Design review of a nanobody against a bacterial SiaC family regulatory phosphoprotein domain-containing protein

Target sequence: MNNLSIEATKYTPRIHFQADKHHLIIEGESYPENTIAFYQEVFDWLETYLETYAEEPLTVRIKISYFNSSSSKALFDLFDMLDQSAEQGKKISVSWLYAEGDDIAQEYGEDFQMDLESLDFELIEFADGEA

Starting nanobody, numbered sequentially along the chain: DVQLVESGGGLVQPGGSLRLSCAASESIFSRRIMAWYRQGPGEQRELVAVILSRGKTDYADSVKGRFTISRDNAKNMVYLLMSNLRPEDTAVYYCNRLFREPWGQGTQVTVSS

Computed backbone of the complex, before any changes:
């Protein structure tokens, strides 16, 4: 299947999903004007990927410095999809990266992690300039 | 076992104020991001206000400047102070952690002249 690449804007994150490398990246800021429309392409791609590559290990890197409440729902649904796939046996590792001092991003990551049953979800703090 | 109880709703005139309360079980409330949601007639439930366990808040654009969410971690309570109410604020209001079952019965707010 094809890779998915969406360039970042001021209001939407960079999406870089590499099917052939089994590595997904979401990074930047997320407060799109139409959150459902922006994330629908991401969900559709991911659903196809998970159906196609049930056996291959997947790594996911999430680094969002700011996001609004509608984006938090989109992220929540994304992690649910990954958690369900992991429950069915797929090996998935998610890294939630947050900047040192970003209490909001840290607490959202902690809250997402609390509800996950099978998904490997790691919170990773980084210092300014390491990104 | 009752895990979420919303209260404080009622009938109010436009421009009026109400204070909603939510009693949550420890298992739902502890160390969680908590939120108020609302569901109008024929509408889907929408997020209204969010409060982090450490107290930082965020609001939907439609209620910014009019609504204030707060929490009392010692009592497992969440509150929503609503002021300058408008007819479009009419809904059943629910509190919960982010996006998970179970839901309480909610509390009805009706804004009508």
């Amino acid at each position: 299947m094809n890779n998915l690449s969406i360039e970042a804007t001021k209001y939407t994150p960079r999406i870089h999903f590499q099917a052939d490398k089994h590595h997904l990246i979401i990074e930047g800021e997320s407060y799109p004007e139409n959150t459902i429309a922006f994330y629908q392409e991401v969900f559709d791609w991911l659903e196809t990927y998970l159906e196609t590559y049930a056996e291959e290990p997947l790594t996911v890197r999430i680094k969002i410095s700011y996001f609004n409440s509608s984006s938090s729902k989109a992220l929540f649904d994304l992690f649910d999809m990954l958690d369900q796939s992991a429950e069915q046996g797929k090996k998935i590792s998610v890294s939630w990266l947050y900047a040192e001092g970003d209490d909001i991003a840290q607490e959202y990551g902690e809250d997402f992690q609390m509800d996950l049953e099978s998904l490997d979800f790691e919170l990773i703090e980084f210092a300014d300039g390491e990104a | 076992d009752v895990q979420l109880v919303e209260s404080g709703g009622g009938l109010v005139q436009p421009g009026g104020s109400l204070r909603l309360s939510c009693a949550a079980s420890e298992s739902i409330f502890s160390r969680r991001i908590m939120a108020w949601y609302r569901q109008g007639p024929g509408e889907q439930r929408e997020l209204v206000a969010v409060i982090l366990s450490r107290g930082k808040t965020d609001y939907a654009d439609s209620v910014k400047g009019r609504f204030t969410i707060s929490r009392d971690n010692a009592k497992n309570m969440v509150y929503l102070l609503m002021s300058n109410l408008r007819p479009e604020d009419t809904a059943v209001y629910y509190c919960n952690r982010l996006f998970r079952e179970p839901w309480g019965q909610g509390t009805q707010v009706t804004v009508s002249s």

All structures and outcomes described here come from computation, and none reflects a measured affinity.

1. p.Arg54Lys, in CDR2, leaves predicted binding about level with that of the starting nanobody, which remains the baseline. The binder's Arg54 forms salt bridges with target Glu107 and Glu110, whereas lysine only grazes Glu107. The positive charge survives but the close pairing does not, which suggests that these particular salt bridges add little, as is common for charges exposed to water.

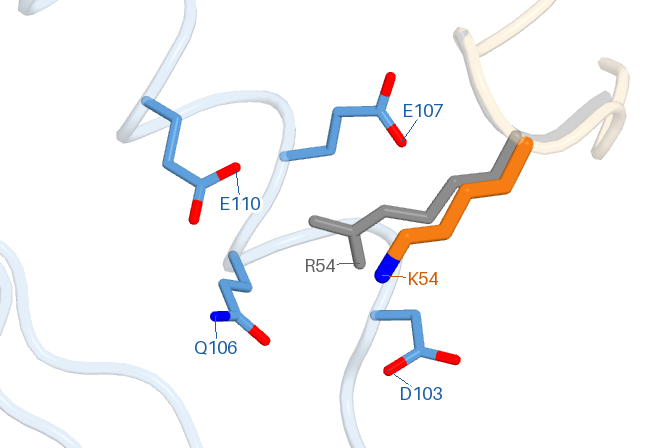
Close-up of p.Arg54Lys, with the old side chain in gray, the new one in orange and target Asp103, Gln106, Glu107 and Glu110 in blue. Here and below, any dashes link polar atoms that lie close in one sampled model; the description keeps to bonds found in a majority of the models.

2. p.Phe99Tyr, in CDR3, is computed to be neutral and is not kept. The binder's Phe99 rests against target Lys73 and Phe76, both helical residues. Tyrosine preserves that packing and adds a hydrogen bond to the backbone of target Ser69. A hydroxyl must give up water to make such a bond, so the gain and the cost may roughly cancel.

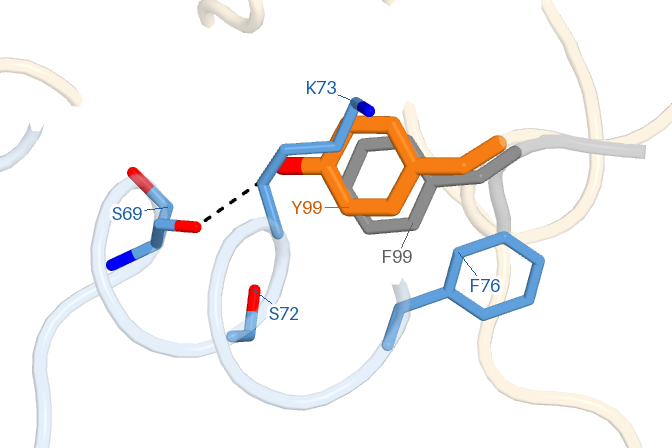
The p.Phe99Tyr substitution beside target Ser69, Ser72, Lys73 and Phe76.

3. With p.Arg31Lys/p.Lys56Asn/p.Phe99His, the nanobody is predicted to bind more tightly, and this design becomes the baseline. In CDR1, Lys31 only brushes target Met114, against which arginine packs. In CDR2, Asn56 lies against target Ile104 as lysine does. In CDR3, His99 retains the packing on target Lys73 and Phe76, extends it to Ser72, and hydrogen bonds to Ser72 and the Lys73 backbone.

Elsewhere, binder Leu52 reaches target Tyr108, and binder Arg100 trades its packing on Asp115 for a salt bridge to Asp111 and a hydrogen bond to that residue's backbone. The salt bridges from binder Arg32 to Asp111 and from binder Arg54 to Glu110 disappear. Histidine, a flat ring with polar nitrogens, is a plausible source of the gain, but the substitutions arrive together and none can be credited alone.

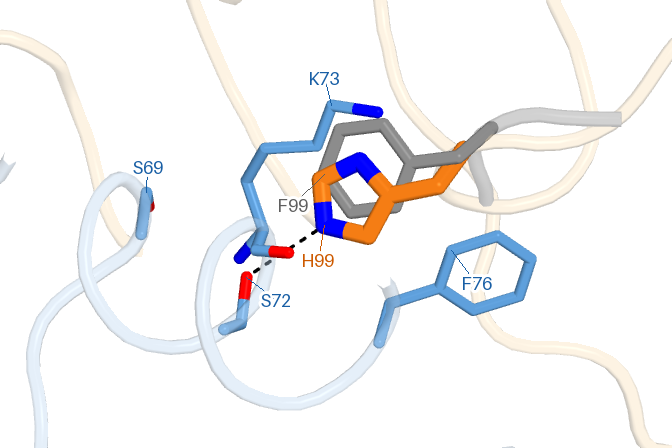
The p.Phe99His substitution with target Ser69, Ser72, Lys73 and Phe76.

4. p.Leu52Met makes no appreciable difference to predicted binding, so the baseline keeps leucine. Either side chain at this CDR2 position sits against target Ile104, Glu107 and Tyr108. This helical patch appears to accept a medium-sized hydrophobic group, whether branched or straight.

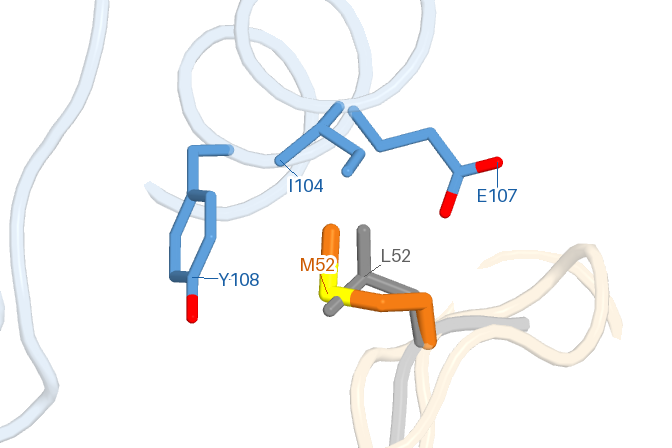
The p.Leu52Met substitution next to target Ile104, Glu107 and Tyr108.

5. p.Ile33Ser, in CDR1, is computed to be strongly unfavorable and is dropped. Isoleucine packs against target Glu107, Tyr108 and Asp111 while its backbone hydrogen bonds to Asp111. Serine keeps the backbone bond and adds another hydrogen bond to Asp111, but gives up the packing. Binder Ser53 also loses its hydrogen bonds to Glu107, and binder Arg100 its bond to the Asp111 backbone. New packing from CDR3 onto target Phe76 and Asp115 does not compensate. The nonpolar bulk of Ile33 probably both covers the helix and steadies neighboring contacts.

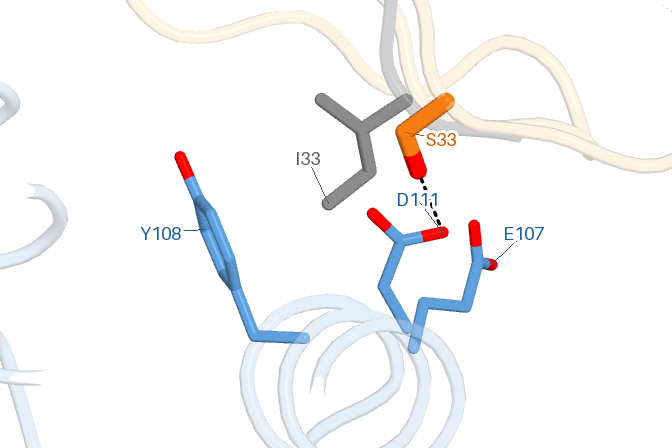
The p.Ile33Ser substitution with target Glu107, Tyr108 and Asp111.

6. The p.His99Val design is predicted to bind more weakly, and histidine stays. Valine makes only glancing contact with target Phe76 and Asp115, in place of the ring's packing on Ser72, Lys73 and Phe76 and its hydrogen bonds. Binder Arg100 loses its bond to the target Asp111 backbone, although binder Arg32 and Arg54 recover their salt bridges to Asp111 and Glu110, respectively. Since phenylalanine and tyrosine also reach Lys73 and Phe76, the likely problem is that valine is too short to cover this surface.

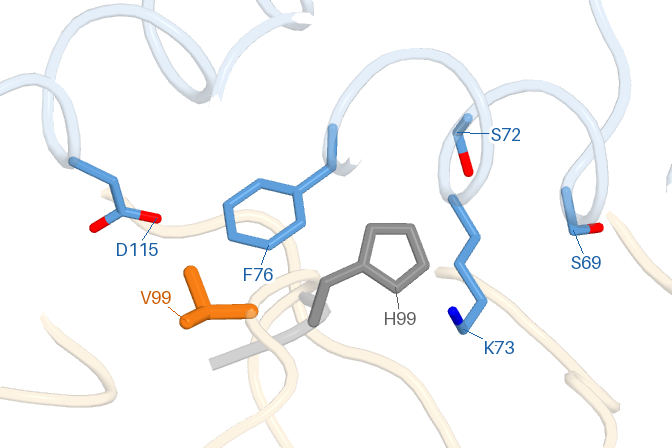
The p.His99Val substitution among target Ser69, Ser72, Lys73, Phe76 and Asp115.

7. p.Asp58Ala, in CDR2, brings a large loss in predicted binding and is not carried forward. In the baseline, Asp58 hydrogen bonds to target Ser69, while alanine has no consistent contact with the target. Binder His99 also loses its bond to the Lys73 backbone, and binder Arg100 its salt bridge to Asp111. The carboxylate may secure this edge of the interface in a way that helps CDR3 settle.

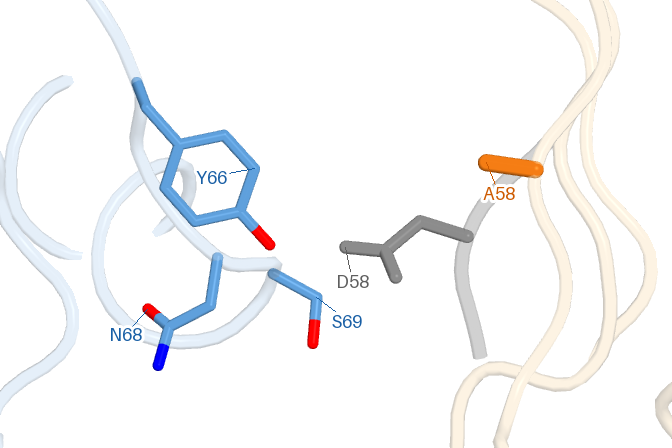
The p.Asp58Ala substitution near target Tyr66, Asn68 and Ser69.

8. p.Arg32Asp/p.Leu52Ser/p.Ser53Gly is computed to be highly unfavorable, leaving the baseline unchanged. The variant cannot be placed reliably on the target, so only the old contacts offer clues. Binder Arg32 packs on target Met114 and pairs with Asp115, binder Leu52 covers Ile104, Glu107 and Tyr108, and binder Ser53 hydrogen bonds to Glu107. Reversing a charge beside an acidic surface, removing hydrophobic bulk and loosening CDR2 with glycine could each hurt, but their effects cannot be separated.

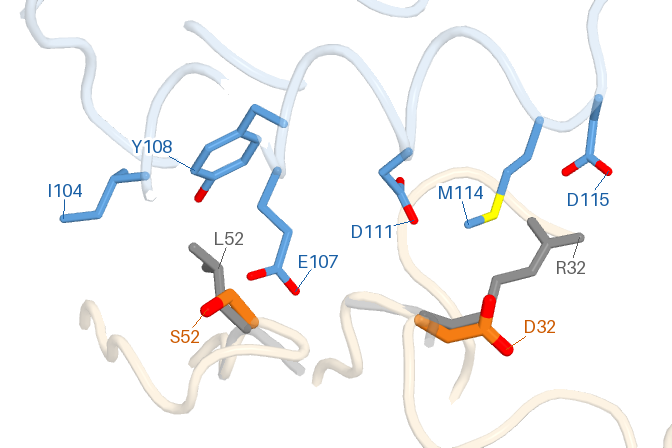
The p.Arg32Asp/p.Leu52Ser substitutions, with the variant laid onto the baseline pose, beside target Ile104, Glu107, Tyr108, Asp111, Met114 and Asp115.

9. p.Leu98Met, in CDR3, weakens predicted binding, so leucine is retained. Leu98 packs against target Tyr108, whereas methionine merely skims Ser72, Phe76 and Asp111. Its binder neighbor His99 loses both its contacts with Ser72 and its bond to the Lys73 backbone. The salt bridges regained in design 6 return here too, again without rescuing the result. Unlike position 52, this site seems to prefer the compact, branched shape of leucine.

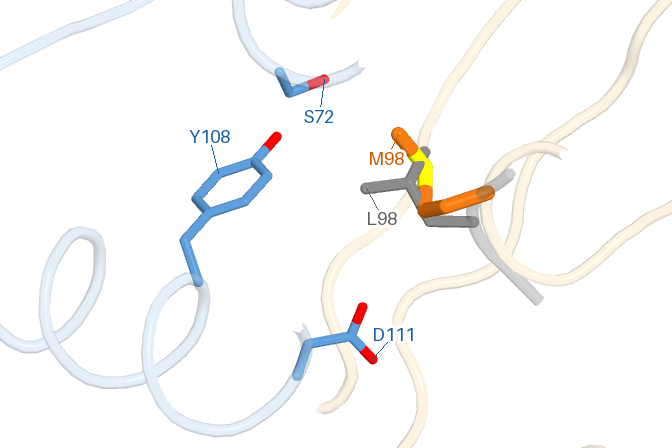
The p.Leu98Met substitution with target Ser72, Tyr108 and Asp111.

10. p.Asn56Tyr, in CDR2, is computed to be favorable and joins the baseline. Both side chains pack on target Ile104, so no new partner explains the gain. One reasonable inference is that a broad aromatic ring covers the nonpolar isoleucine better than a small polar amide does.

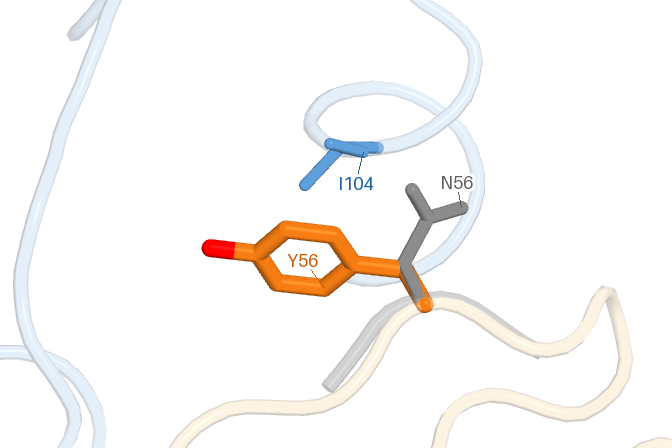
The p.Asn56Tyr substitution beside target Ile104.

11. With p.Lys31Leu, in CDR1, the nanobody is predicted to bind far more weakly, and lysine stays. Lys31 makes only slight contact with target Glu107 and Met114. Leucine packs against Met114, but the whole binder shifts. Binder Arg32 leaves Met114, and binder Ile33 loses its packing on Glu107 and its backbone bond to Asp111. New contacts form from binder Arg32, Ile33 and Ser53 to target Asp115, Phe112 and Asp111, respectively. Touching Met114 is unlikely to be the problem in itself, since the original Arg31 does so too. The loss more plausibly comes from the altered pose.

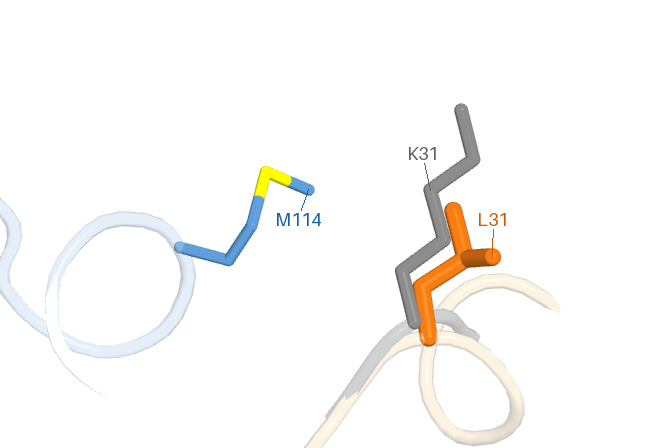
The p.Lys31Leu substitution and target Met114, with the old binder laid onto the new pose.

12. p.Ser53Pro, in CDR2, tightens predicted binding and gives a new baseline. Serine hydrogen bonds to target Glu107 through its backbone and side chain. Proline can donate neither bond and packs against Glu107 instead, while binder Ile33 loses its packing on that residue. The ring may fit the glutamate's nonpolar stem and stiffen the loop in a suitable shape, enough to outweigh the lost bonds.

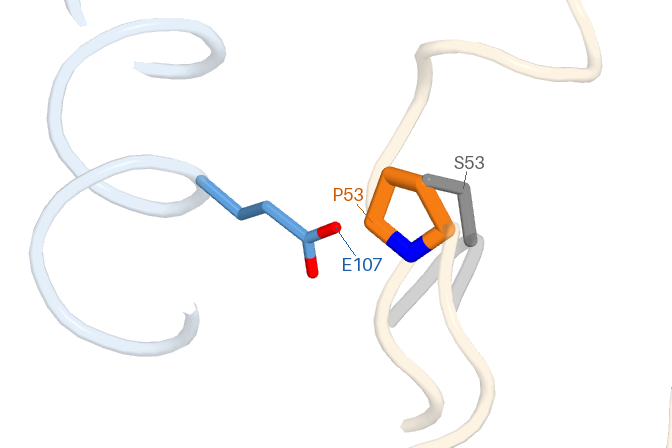
The p.Ser53Pro substitution next to target Glu107.

13. p.Pro53Lys is computed to be very unfavorable, so proline is kept. Lysine restores a backbone hydrogen bond to target Glu107 but loses the packing, and it forms no salt bridge despite the acidic residues nearby. Taken with the serine result, this suggests that proline's shape or rigidity matters more here than hydrogen bonding or positive charge.

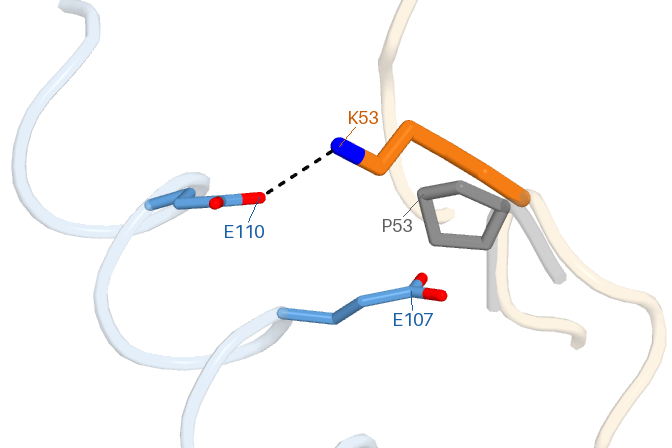
The p.Pro53Lys substitution with target Glu107 and Glu110.

14. The p.Arg97Asn design, altered in CDR3, is predicted to bind more weakly and is set aside. Arg97 only just reaches target Asp115, and asparagine makes no lasting contact. Binder His99 also loses its packing on target Ser72. These small changes do not fully explain the outcome. Arginine may support the loop's shape or attract the acidic target surface from a distance.

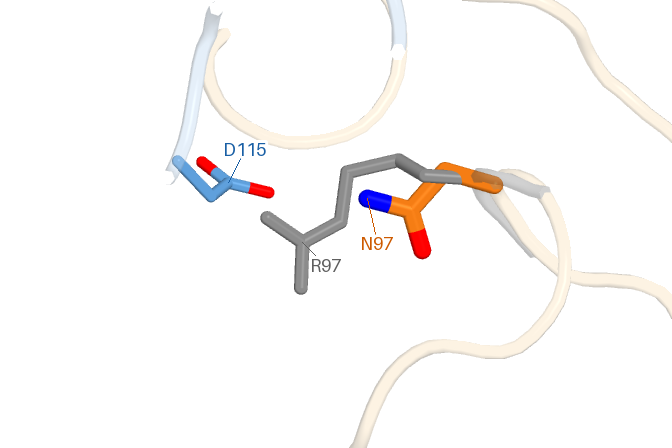
The p.Arg97Asn substitution near target Asp115.

15. p.Arg32Pro/p.Tyr56Phe/p.Leu98Tyr sharply reduces predicted binding, and the baseline stands. No trustworthy arrangement of the complex emerges, so the new contacts are unknown. Proline removes the CDR1 side chain that engages target Met114 and Asp115, phenylalanine removes the hydroxyl from the ring on target Ile104, and tyrosine adds bulk where leucine meets target Tyr108. The changes at binder positions 32 and 98 are chemically the more drastic, but this design isolates neither.

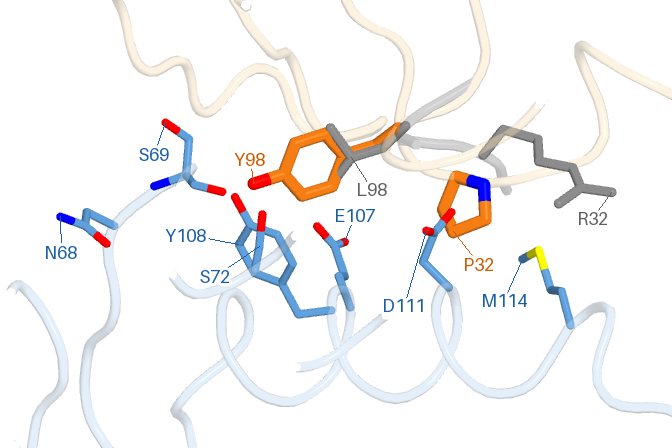
The p.Arg32Pro/p.Leu98Tyr substitutions, with the variant laid onto the baseline pose, among target Asn68, Ser69, Ser72, Glu107, Tyr108, Asp111 and Met114.

The best design overall is design 12, which carries p.Arg31Lys/p.Ser53Pro/p.Lys56Tyr/p.Phe99His relative to the start. It is predicted to bind far more tightly than the starting nanobody, and its interface is modelled with confidence.

Final sequence: DVQLVESGGGLVQPGGSLRLSCAASESIFSKRIMAWYRQGPGEQRELVAVILPRGYTDYADSVKGRFTISRDNAKNMVYLLMSNLRPEDTAVYYCNRLHREPWGQGTQVTVSS

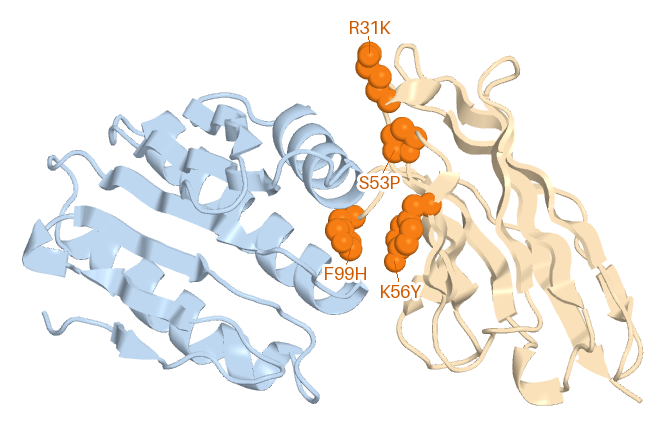
The whole final complex, with the target in pale blue, the binder in pale orange and the side chains that differ from the start as orange spheres.

The predictions favor a binder that covers the target's helical surface around Ile104, Glu107, Tyr108 and Asp111 with well-fitted, largely nonpolar side chains. On the binder, that means isoleucine at 33, leucine or methionine at 52, proline at 53, tyrosine at 56 and leucine at 98. For the target patch of Ser72, Lys73 and Phe76, they favor a ring at binder position 99, where histidine supplies both packing and hydrogen bonds. They also favor keeping binder Asp58, which can hydrogen bond to target Ser69, a residue on which framework Leu47 also rests.

Around this core, binder arginines meet the target's acidic residues: Arg32 pairs with Asp115, Arg54 with Asp103 and Glu107, and Arg100 with Asp111 and Asp115. Binder Ile28 and Arg32 cover target Met114. Lysine is tolerated at binder position 54 in the starting background, while Arg97 is worth keeping despite its slight contact.

The predictions argue against shrinking binder residues 33, 58 or 99, and against leucine at 31, lysine at 53 or methionine at 98. Both combined designs that replace Arg32 fare very poorly, though that position is never tested alone. On this target, a new hydrogen bond or salt bridge is not expected to make up for lost packing.